The target was an SH3 domain-containing protein from Pseudonocardia: MSADPQAAPPTAPATAPPRTVPVAAGTNLRRGVSVLGPNNIIGAPLPAGSYTALGQCAGGSVTEGNAVNFWWVKISSTHGDGWVSAVRVLEGGNNQPIAGVAELPTVQA

The starting binder was a 115-residue nanobody (VHH): QLQLVESGGGLVQAGGSMRLSCAASRNISTYLMGWHRQAPGKQRELVAKIVFDHITQADSVKGRFTISRDNTKNTVYLQMNSLKVEDTAVYYCAAARLPNNWNYWGQGTQVTVSS

Predicted structure:
């Protein structure tokens, strides 16, 4: 459902809690939408769990085995807010955005 | 290695119900678990998947099949209601640590729905 009170396009009501996404164990939380850069990682790898999704956008493509995705999801965690590749979101499909998570505008994190 | 064993299949009349079980050899609480099926002459297809509180079901089974898990028993279930002849297939339990990486499979259990 809607993630942004000012977003024009969402198809449904505003007061529902933000959706969570299931993130695989050992996932690095990142400052940007790419695996590149020596200072990109925030904190220790995340434990497996459901995390509040703040939005998503396209970024650098990541491949892990049969999972491939160029979408990135911004999540809230105990390390603060940051990005994870959708390859680490256990419900995702290859090169598909995560259903029910609002697309962020063209701003790249 | 994670081992998966399905049970609960068999013969059932159309309109009936059946519950499949998948026993895992170790803790599955952080795995993406899924039920797939393969009908004769067809490709294997995902029926339903579950991880934590997130569930996805194929459109062909929505409202009829329910996936669930009991992490204290390392077991995943598929409750199948309002069965149709076209649900006849071998049903497989599978596990993944990443999406689309179904690396662990049971040997399958036959479900036959008679008219």

The site took in target residues Arg19 to Ala25, Ala48 to Ser50, Glu64 to Ala67 and Ala86 to Asn94. It mixed nonpolar side chains, such as Pro22, Val87 and Leu90, with polar ones and many small alanines and glycines. Numbering is sequential along each chain and follows no antibody scheme. All structures and outcomes here were predicted by a model, and none was checked by experiment. Each trial was compared with the parent, meaning the best design up to that point. The first parent was the starting nanobody, which the model could not place reliably on the target.

Trial 1, T30R in CDR1, came out behind in the prediction. It exchanged a small polar side chain for a long, positively charged one. Neither version had a dependable pose, so there were no contacts to explain the drop.

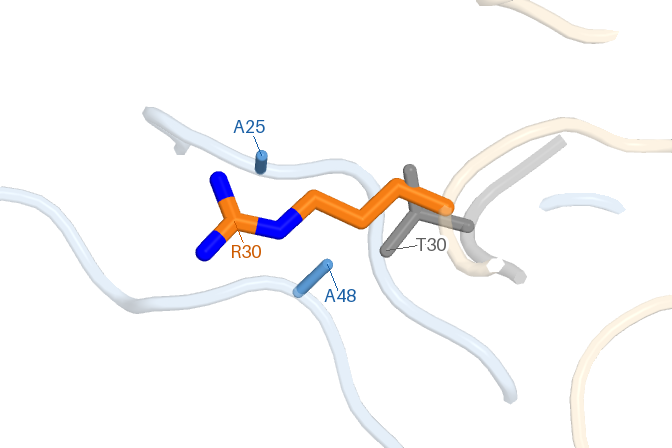
T30R is shown near target Ala25 and Ala48, with the old side chain gray, the new one orange and the target's residues blue. In every panel, a dashed line is a polar contact in that particular model; the text counts only contacts that most of the models share.

In trial 2, N101Y in CDR3 lowered predicted affinity. A compact amide became a bulky aromatic ring, and the nanobody's placement remained uncertain.

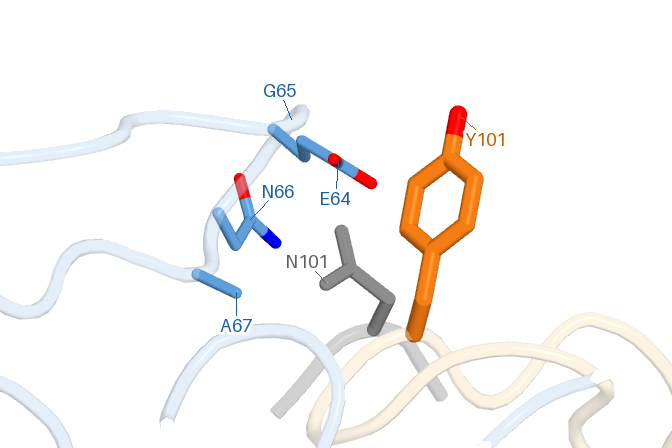
N101Y is shown with target Glu64, Gly65, Asn66 and Ala67.

Trial 3 made F52I in CDR2 and was predicted to bind worse. Isoleucine kept the position hydrophobic but replaced a flat ring with a branched chain. No reliable interface emerged with either residue.

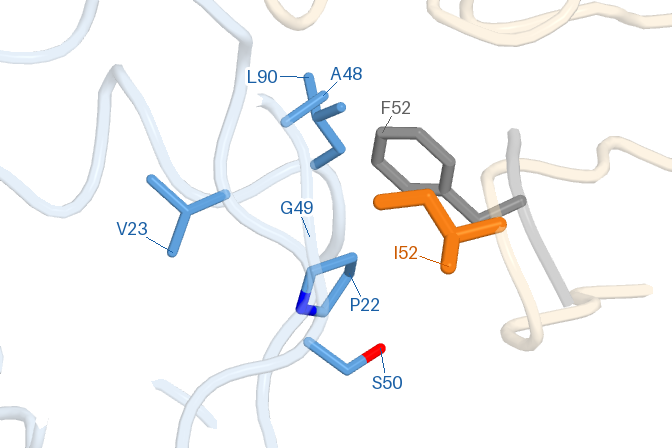
F52I is shown with target Pro22, Val23, Ala48, Gly49, Ser50 and Leu90.

R97I, in trial 4, was predicted to be deleterious. It removed a positive charge from CDR3 in exchange for a nonpolar side chain, leaving the binding mode unresolved.

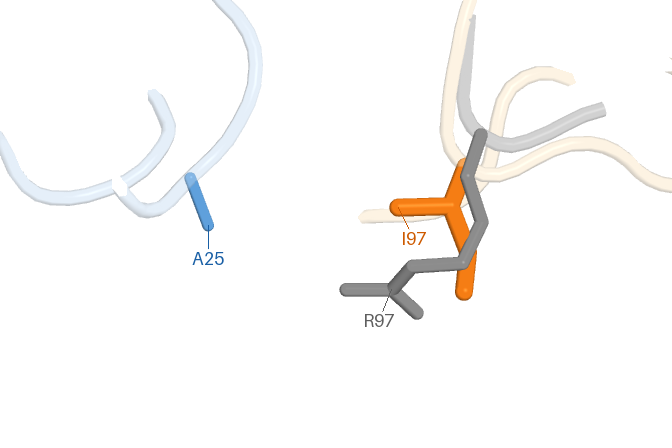
R97I is shown near target Ala25.

Trial 5 combined L32F in CDR1 with V51G in CDR2, and predicted affinity fell. One edit added bulk while the other removed a side chain. With no trustworthy pose and no separate test, neither could be singled out.

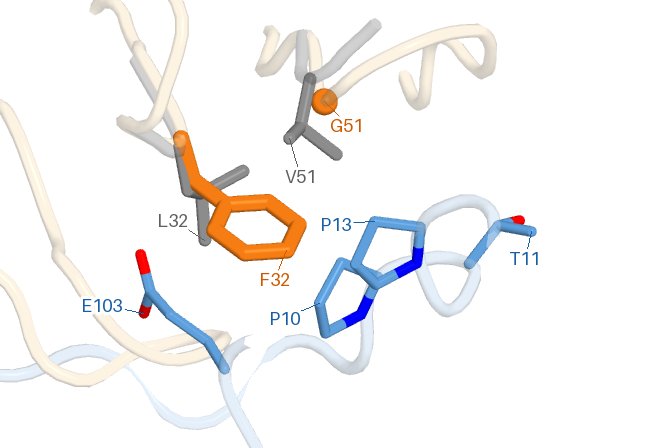
L32F and V51G are shown with target Pro10, Thr11, Pro13 and Glu103, the old binder laid onto the new pose.

With N101Q in trial 6, the nanobody was less likely to bind, by the model. Glutamine carried the same amide one carbon farther out, but the complex was too uncertain to show what it might reach.

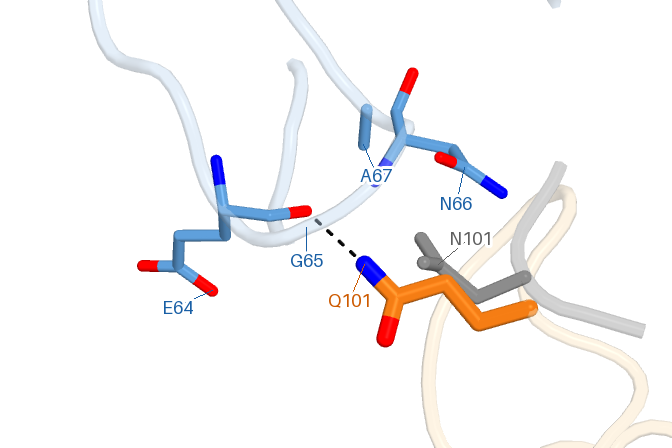
N101Q is shown with target residues Glu64 to Ala67.

Trial 7, R97Q, was predicted to be roughly neutral. The uncharged glutamine only grazed target Ala24 and Leu90, whereas no contacts could be assigned to the arginine. Such light contact apparently added little, and the starting sequence remained the parent.

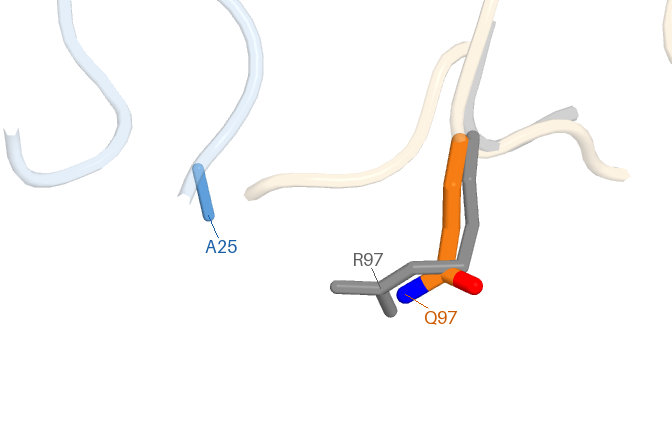
R97Q is shown near target Ala25.

Trial 8 paired F52Y with N101D, and predicted affinity rose sharply. The previously uncertain complex now had a defined interface. Binder Tyr52 lay against target Pro22, Val23, Ala48, Gly49 and Leu90 and hydrogen-bonded to the Val23 backbone. In CDR3, Asp101 rested on target Asn66 and made hydrogen bonds to both its side chain and its backbone.

Tyrosine plausibly suited its patch because the ring could cover small nonpolar residues while the hydroxyl, absent in phenylalanine, could engage exposed backbone. Aspartate offered a short, strong acceptor for the NH groups of an asparagine, which the earlier tyrosine and glutamine at 101 may have matched poorly. The edits came together, so the gain could not be divided between them. Both were carried forward.

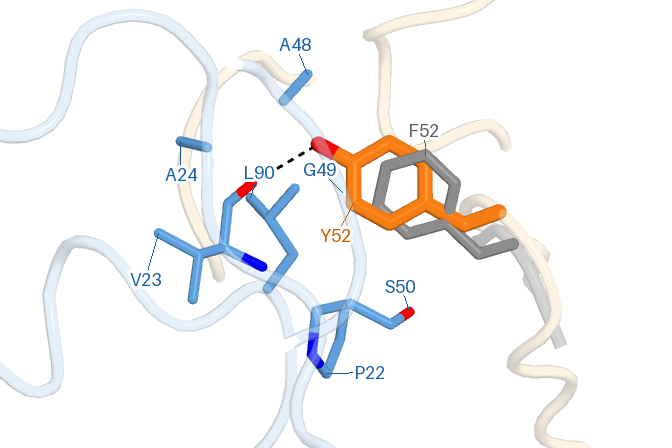
F52Y is shown with target Pro22 to Ala24, Ala48 to Ser50 and Leu90.

In trial 9, Y52V came out far behind the new parent in the prediction. Tyrosine had spanned target Pro22, Ala48 and Leu90 and bonded to the Val23 backbone, but with valine the model no longer settled on a pose. Valine was probably too short for this patch, and its side chain could not hydrogen-bond.

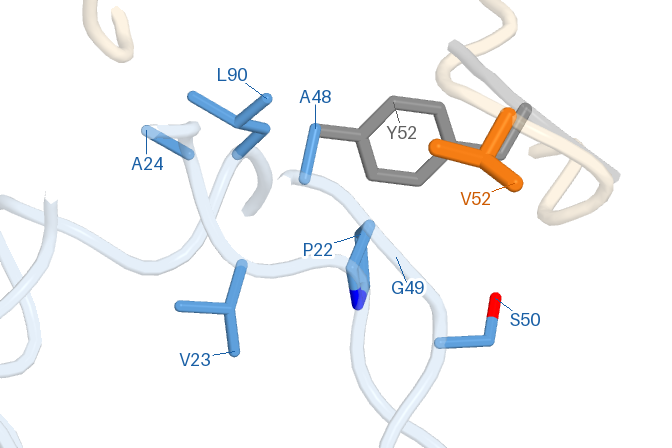
Y52V is shown among target residues including Pro22, Val23, Ala48 and Leu90.

Trial 10, P99K in CDR3, was predicted to bind worse. Proline had sat on a hydrophobic patch of target Ala67, Val87, Val89 and Leu90. Lysine kept the two valines, reached Gly92 and Gly93, and hydrogen-bonded to the backbones of Ala86 and Glu91, while its own main chain bonded to that of Val87. The new bonds apparently did not repay the loss of proline's rigidity and its contact with Ala67 and Leu90.

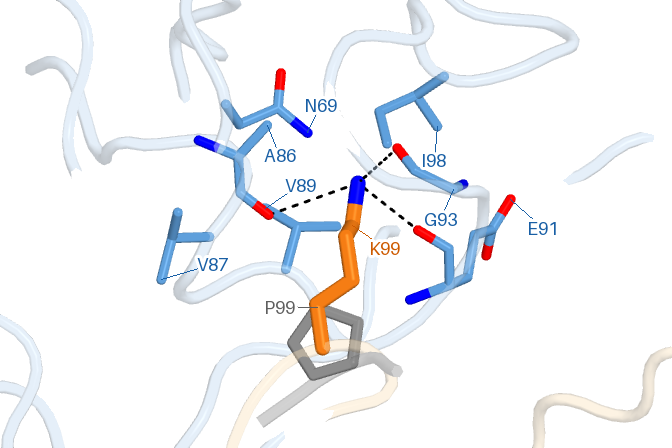
P99K is shown with target residues including Ala86, Val87, Val89, Glu91 and Gly93.

D53Q and P99F together, in trial 11, were predicted to be strongly deleterious. In the parent, binder Asp53 had hydrogen-bonded to target Ser50 and binder Pro99 had occupied its hydrophobic patch; the variant could not be placed with confidence. Phenylalanine may have been too large despite being nonpolar, though losing the charge at 53 could also have mattered.

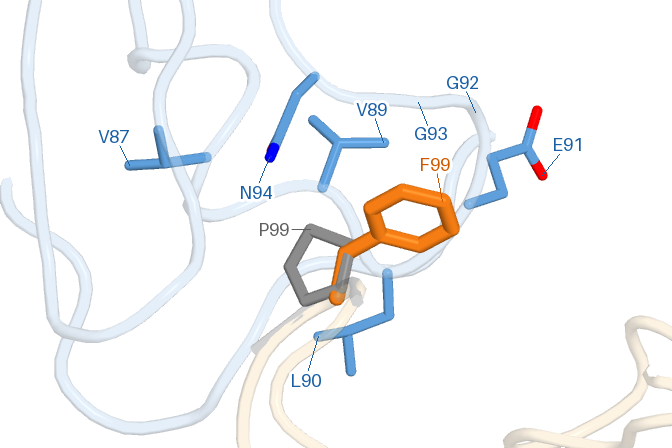
P99F is shown with target Val87 and Val89 to Asn94.

Trial 12 introduced Q57F in CDR2 and came out ahead in the prediction. Neither glutamine nor phenylalanine made persistent contact with the target, so the contacts did not explain the gain. An indirect effect on the nanobody's own structure was one possibility. Phe57 joined Tyr52 and Asp101 in the parent.

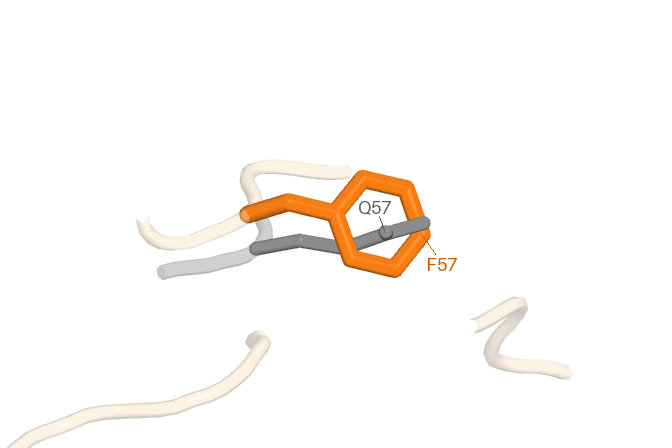
Q57F is shown with no target residue close enough to be drawn.

Predicted affinity fell steeply with Y52T in trial 13. The defined pose, with tyrosine between target Pro22, Ala48 and Leu90, gave way to an uncertain one. Threonine retained a hydroxyl, but presumably could neither carry it to the Val23 backbone nor cover the surface that the ring had.

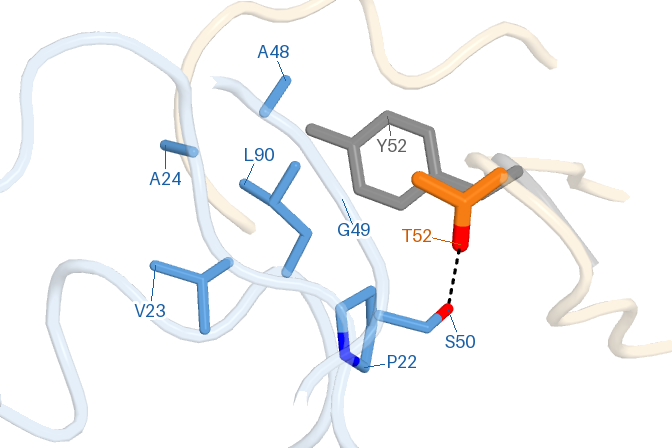
Y52T is shown among target residues including Pro22, Val23, Gly49 and Leu90.

Trial 14 combined T30F with N100L and was predicted to bind much worse. Binder residue 30 touched target Ala48 both before and after. Binder Asn100 had hydrogen-bonded to the backbone of target Gly92, whereas leucine simply leaned on Gly93 and Asn94. Neighboring Pro99 also lost its contact with target Ala67. This glycine-rich target loop may prefer a polar partner, but a penalty from the larger residue at 30 could not be excluded.

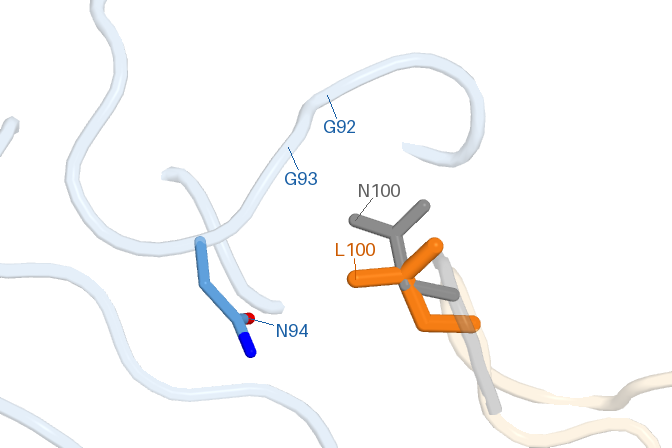
N100L is shown with target Gly92, Gly93 and Asn94.

In trial 15, L32I and Y52F left the nanobody far less likely to bind, by the model. Binder Ile32 pressed on target Leu90, which the original leucine had only brushed. Phe52 kept the ring contacts with target Pro22, Ala48, Gly49 and Leu90 but lost Val23, including the backbone hydrogen bond. Nearby, binder Asp53 lost its bond to target Ser50, and binder His54 left target Thr20 and bonded to Glu91. This suggested that the tyrosine hydroxyl helped hold CDR2 in place, although the accompanying L32I prevented a clean test.

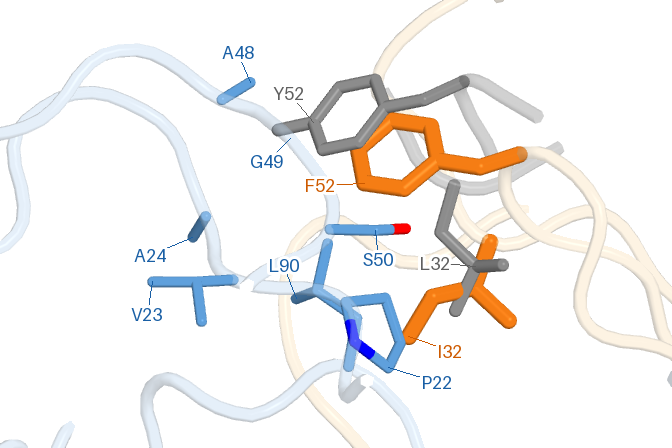
Y52F and L32I are shown with target residues including Pro22, Val23, Ser50 and Leu90.

Trial 16 repeated P99K, now on the parent carrying Phe57, and it again came out behind in the prediction. Lysine made the same backbone bonds to target Ala86, Val87 and Glu91 and gave up Ala67 and Leu90. The effects also spread: binder Tyr52 gained a bond to the target Gly49 backbone but lost Leu90, binder His54 traded packing on target Thr20 for a bond to Glu91, and binder Leu98 picked up target Arg88. Extra polar contacts again seemed a poor exchange for the original packing.

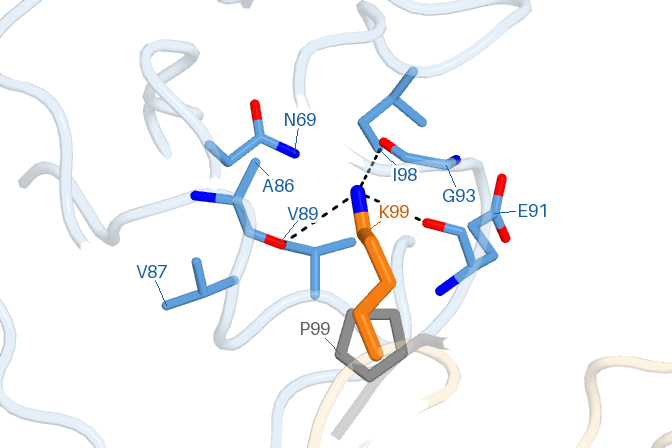
P99K is shown with target residues including Asn69, Ala86, Val87, Val89 and Glu91.

Y52V returned in trial 17, and predicted affinity dropped a long way. As before, replacing the ring and its bond to the target Val23 backbone left no reliable pose. Phe57 evidently did not make the tyrosine dispensable.

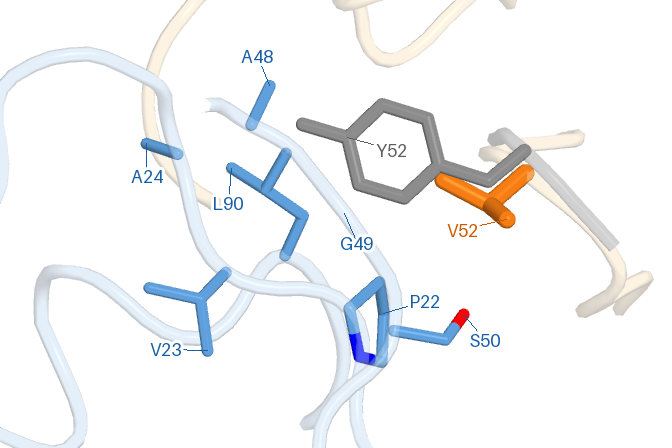
Y52V is shown with target Pro22 to Ala24, Ala48 to Ser50 and Leu90.

Trial 18, D53E in CDR2, was predicted to be beneficial. Glutamate preserved the negative charge and the hydrogen bond to target Ser50. Binder Tyr52 gained a bond to the backbone of target Gly49, while binder His54 lost its bond to target Thr20. The extra methylene may have let the loop keep hold of Ser50 while seating the tyrosine more favorably. Glu53 was kept in the parent.

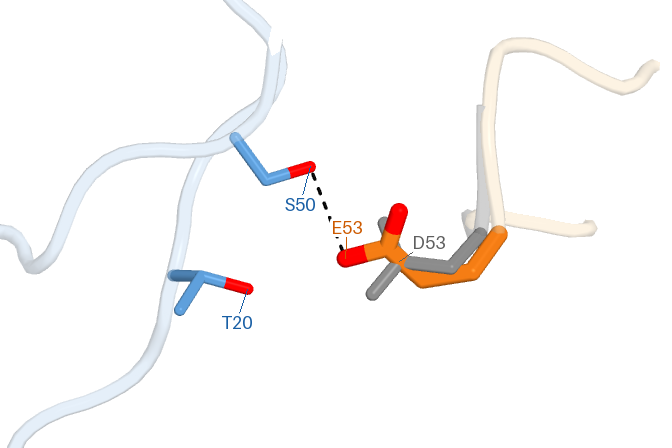
D53E is shown with target Thr20 and Ser50.

In trial 19, L98Y in CDR3 was predicted to bind far worse. Leucine had rested against target Glu64, and tyrosine kept that contact while extending to Arg88. Across the interface, however, binder Tyr52 lost its contact with target Leu90, as it had in trial 16. The larger ring may have shifted the nanobody enough to loosen CDR2.

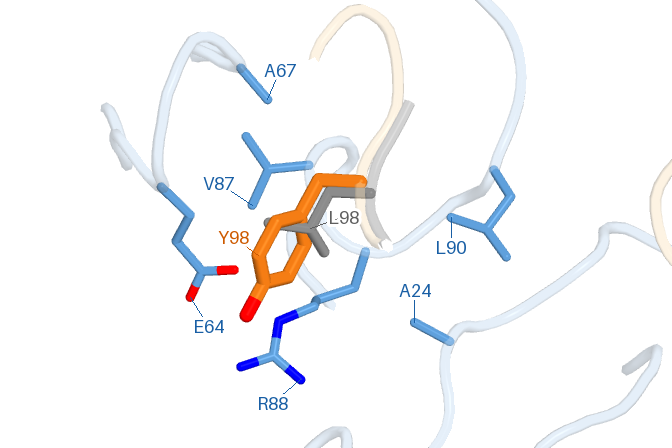
L98Y is shown with target Ala24, Glu64, Ala67, Val87, Arg88 and Leu90.

The best design overall came from trial 18 and carried F52Y, D53E, Q57F and N101D. It had a confidently modelled interface and was predicted to bind far better than the start.

Its sequence was: QLQLVESGGGLVQAGGSMRLSCAASRNISTYLMGWHRQAPGKQRELVAKIVYEHITFADSVKGRFTISRDNTKNTVYLQMNSLKVEDTAVYYCAAARLPNDWNYWGQGTQVTVSS

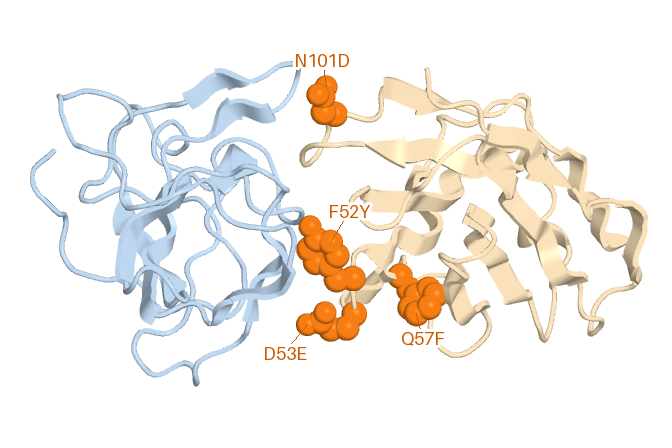
The whole final complex is shown with the target pale blue, the binder pale orange and the side chains that differ from the start as orange spheres.

For this target, the predictions most clearly favored tyrosine at binder position 52, with its ring on target Pro22, Ala48, Gly49 and Leu90 and hydrogen bonds to the Val23 and Gly49 backbones. At 53 they preferred glutamate to aspartate as the partner for target Ser50. Binder Val51 added nonpolar contact with target Pro22 and Leu90, His54 covered target Thr20 to Pro22 and bonded to Ser50, and Thr30 touched target Ala48, though the needs of those positions were less well tested. Phenylalanine at 57 was favored without any steady contact.

In CDR3, the favored arrangement was leucine at 98 against target Glu64, a compact proline at 99 on the hydrophobic patch, and short polar residues after it: Asn100 bonding to target Asn94 and the Gly92 backbone, and Asp101 bonding to target Asn66. The predictions argued against small branched residues at 52, tyrosine at 98 and lysine at 99. Phenylalanine at 52 or 99 and leucine at 100 also looked unfavorable, but those edits were made only alongside others. Overall, the model favored close nonpolar packing supported by hydrogen bonds to exposed target backbone, and new contacts did not help when they came at the expense of that packing.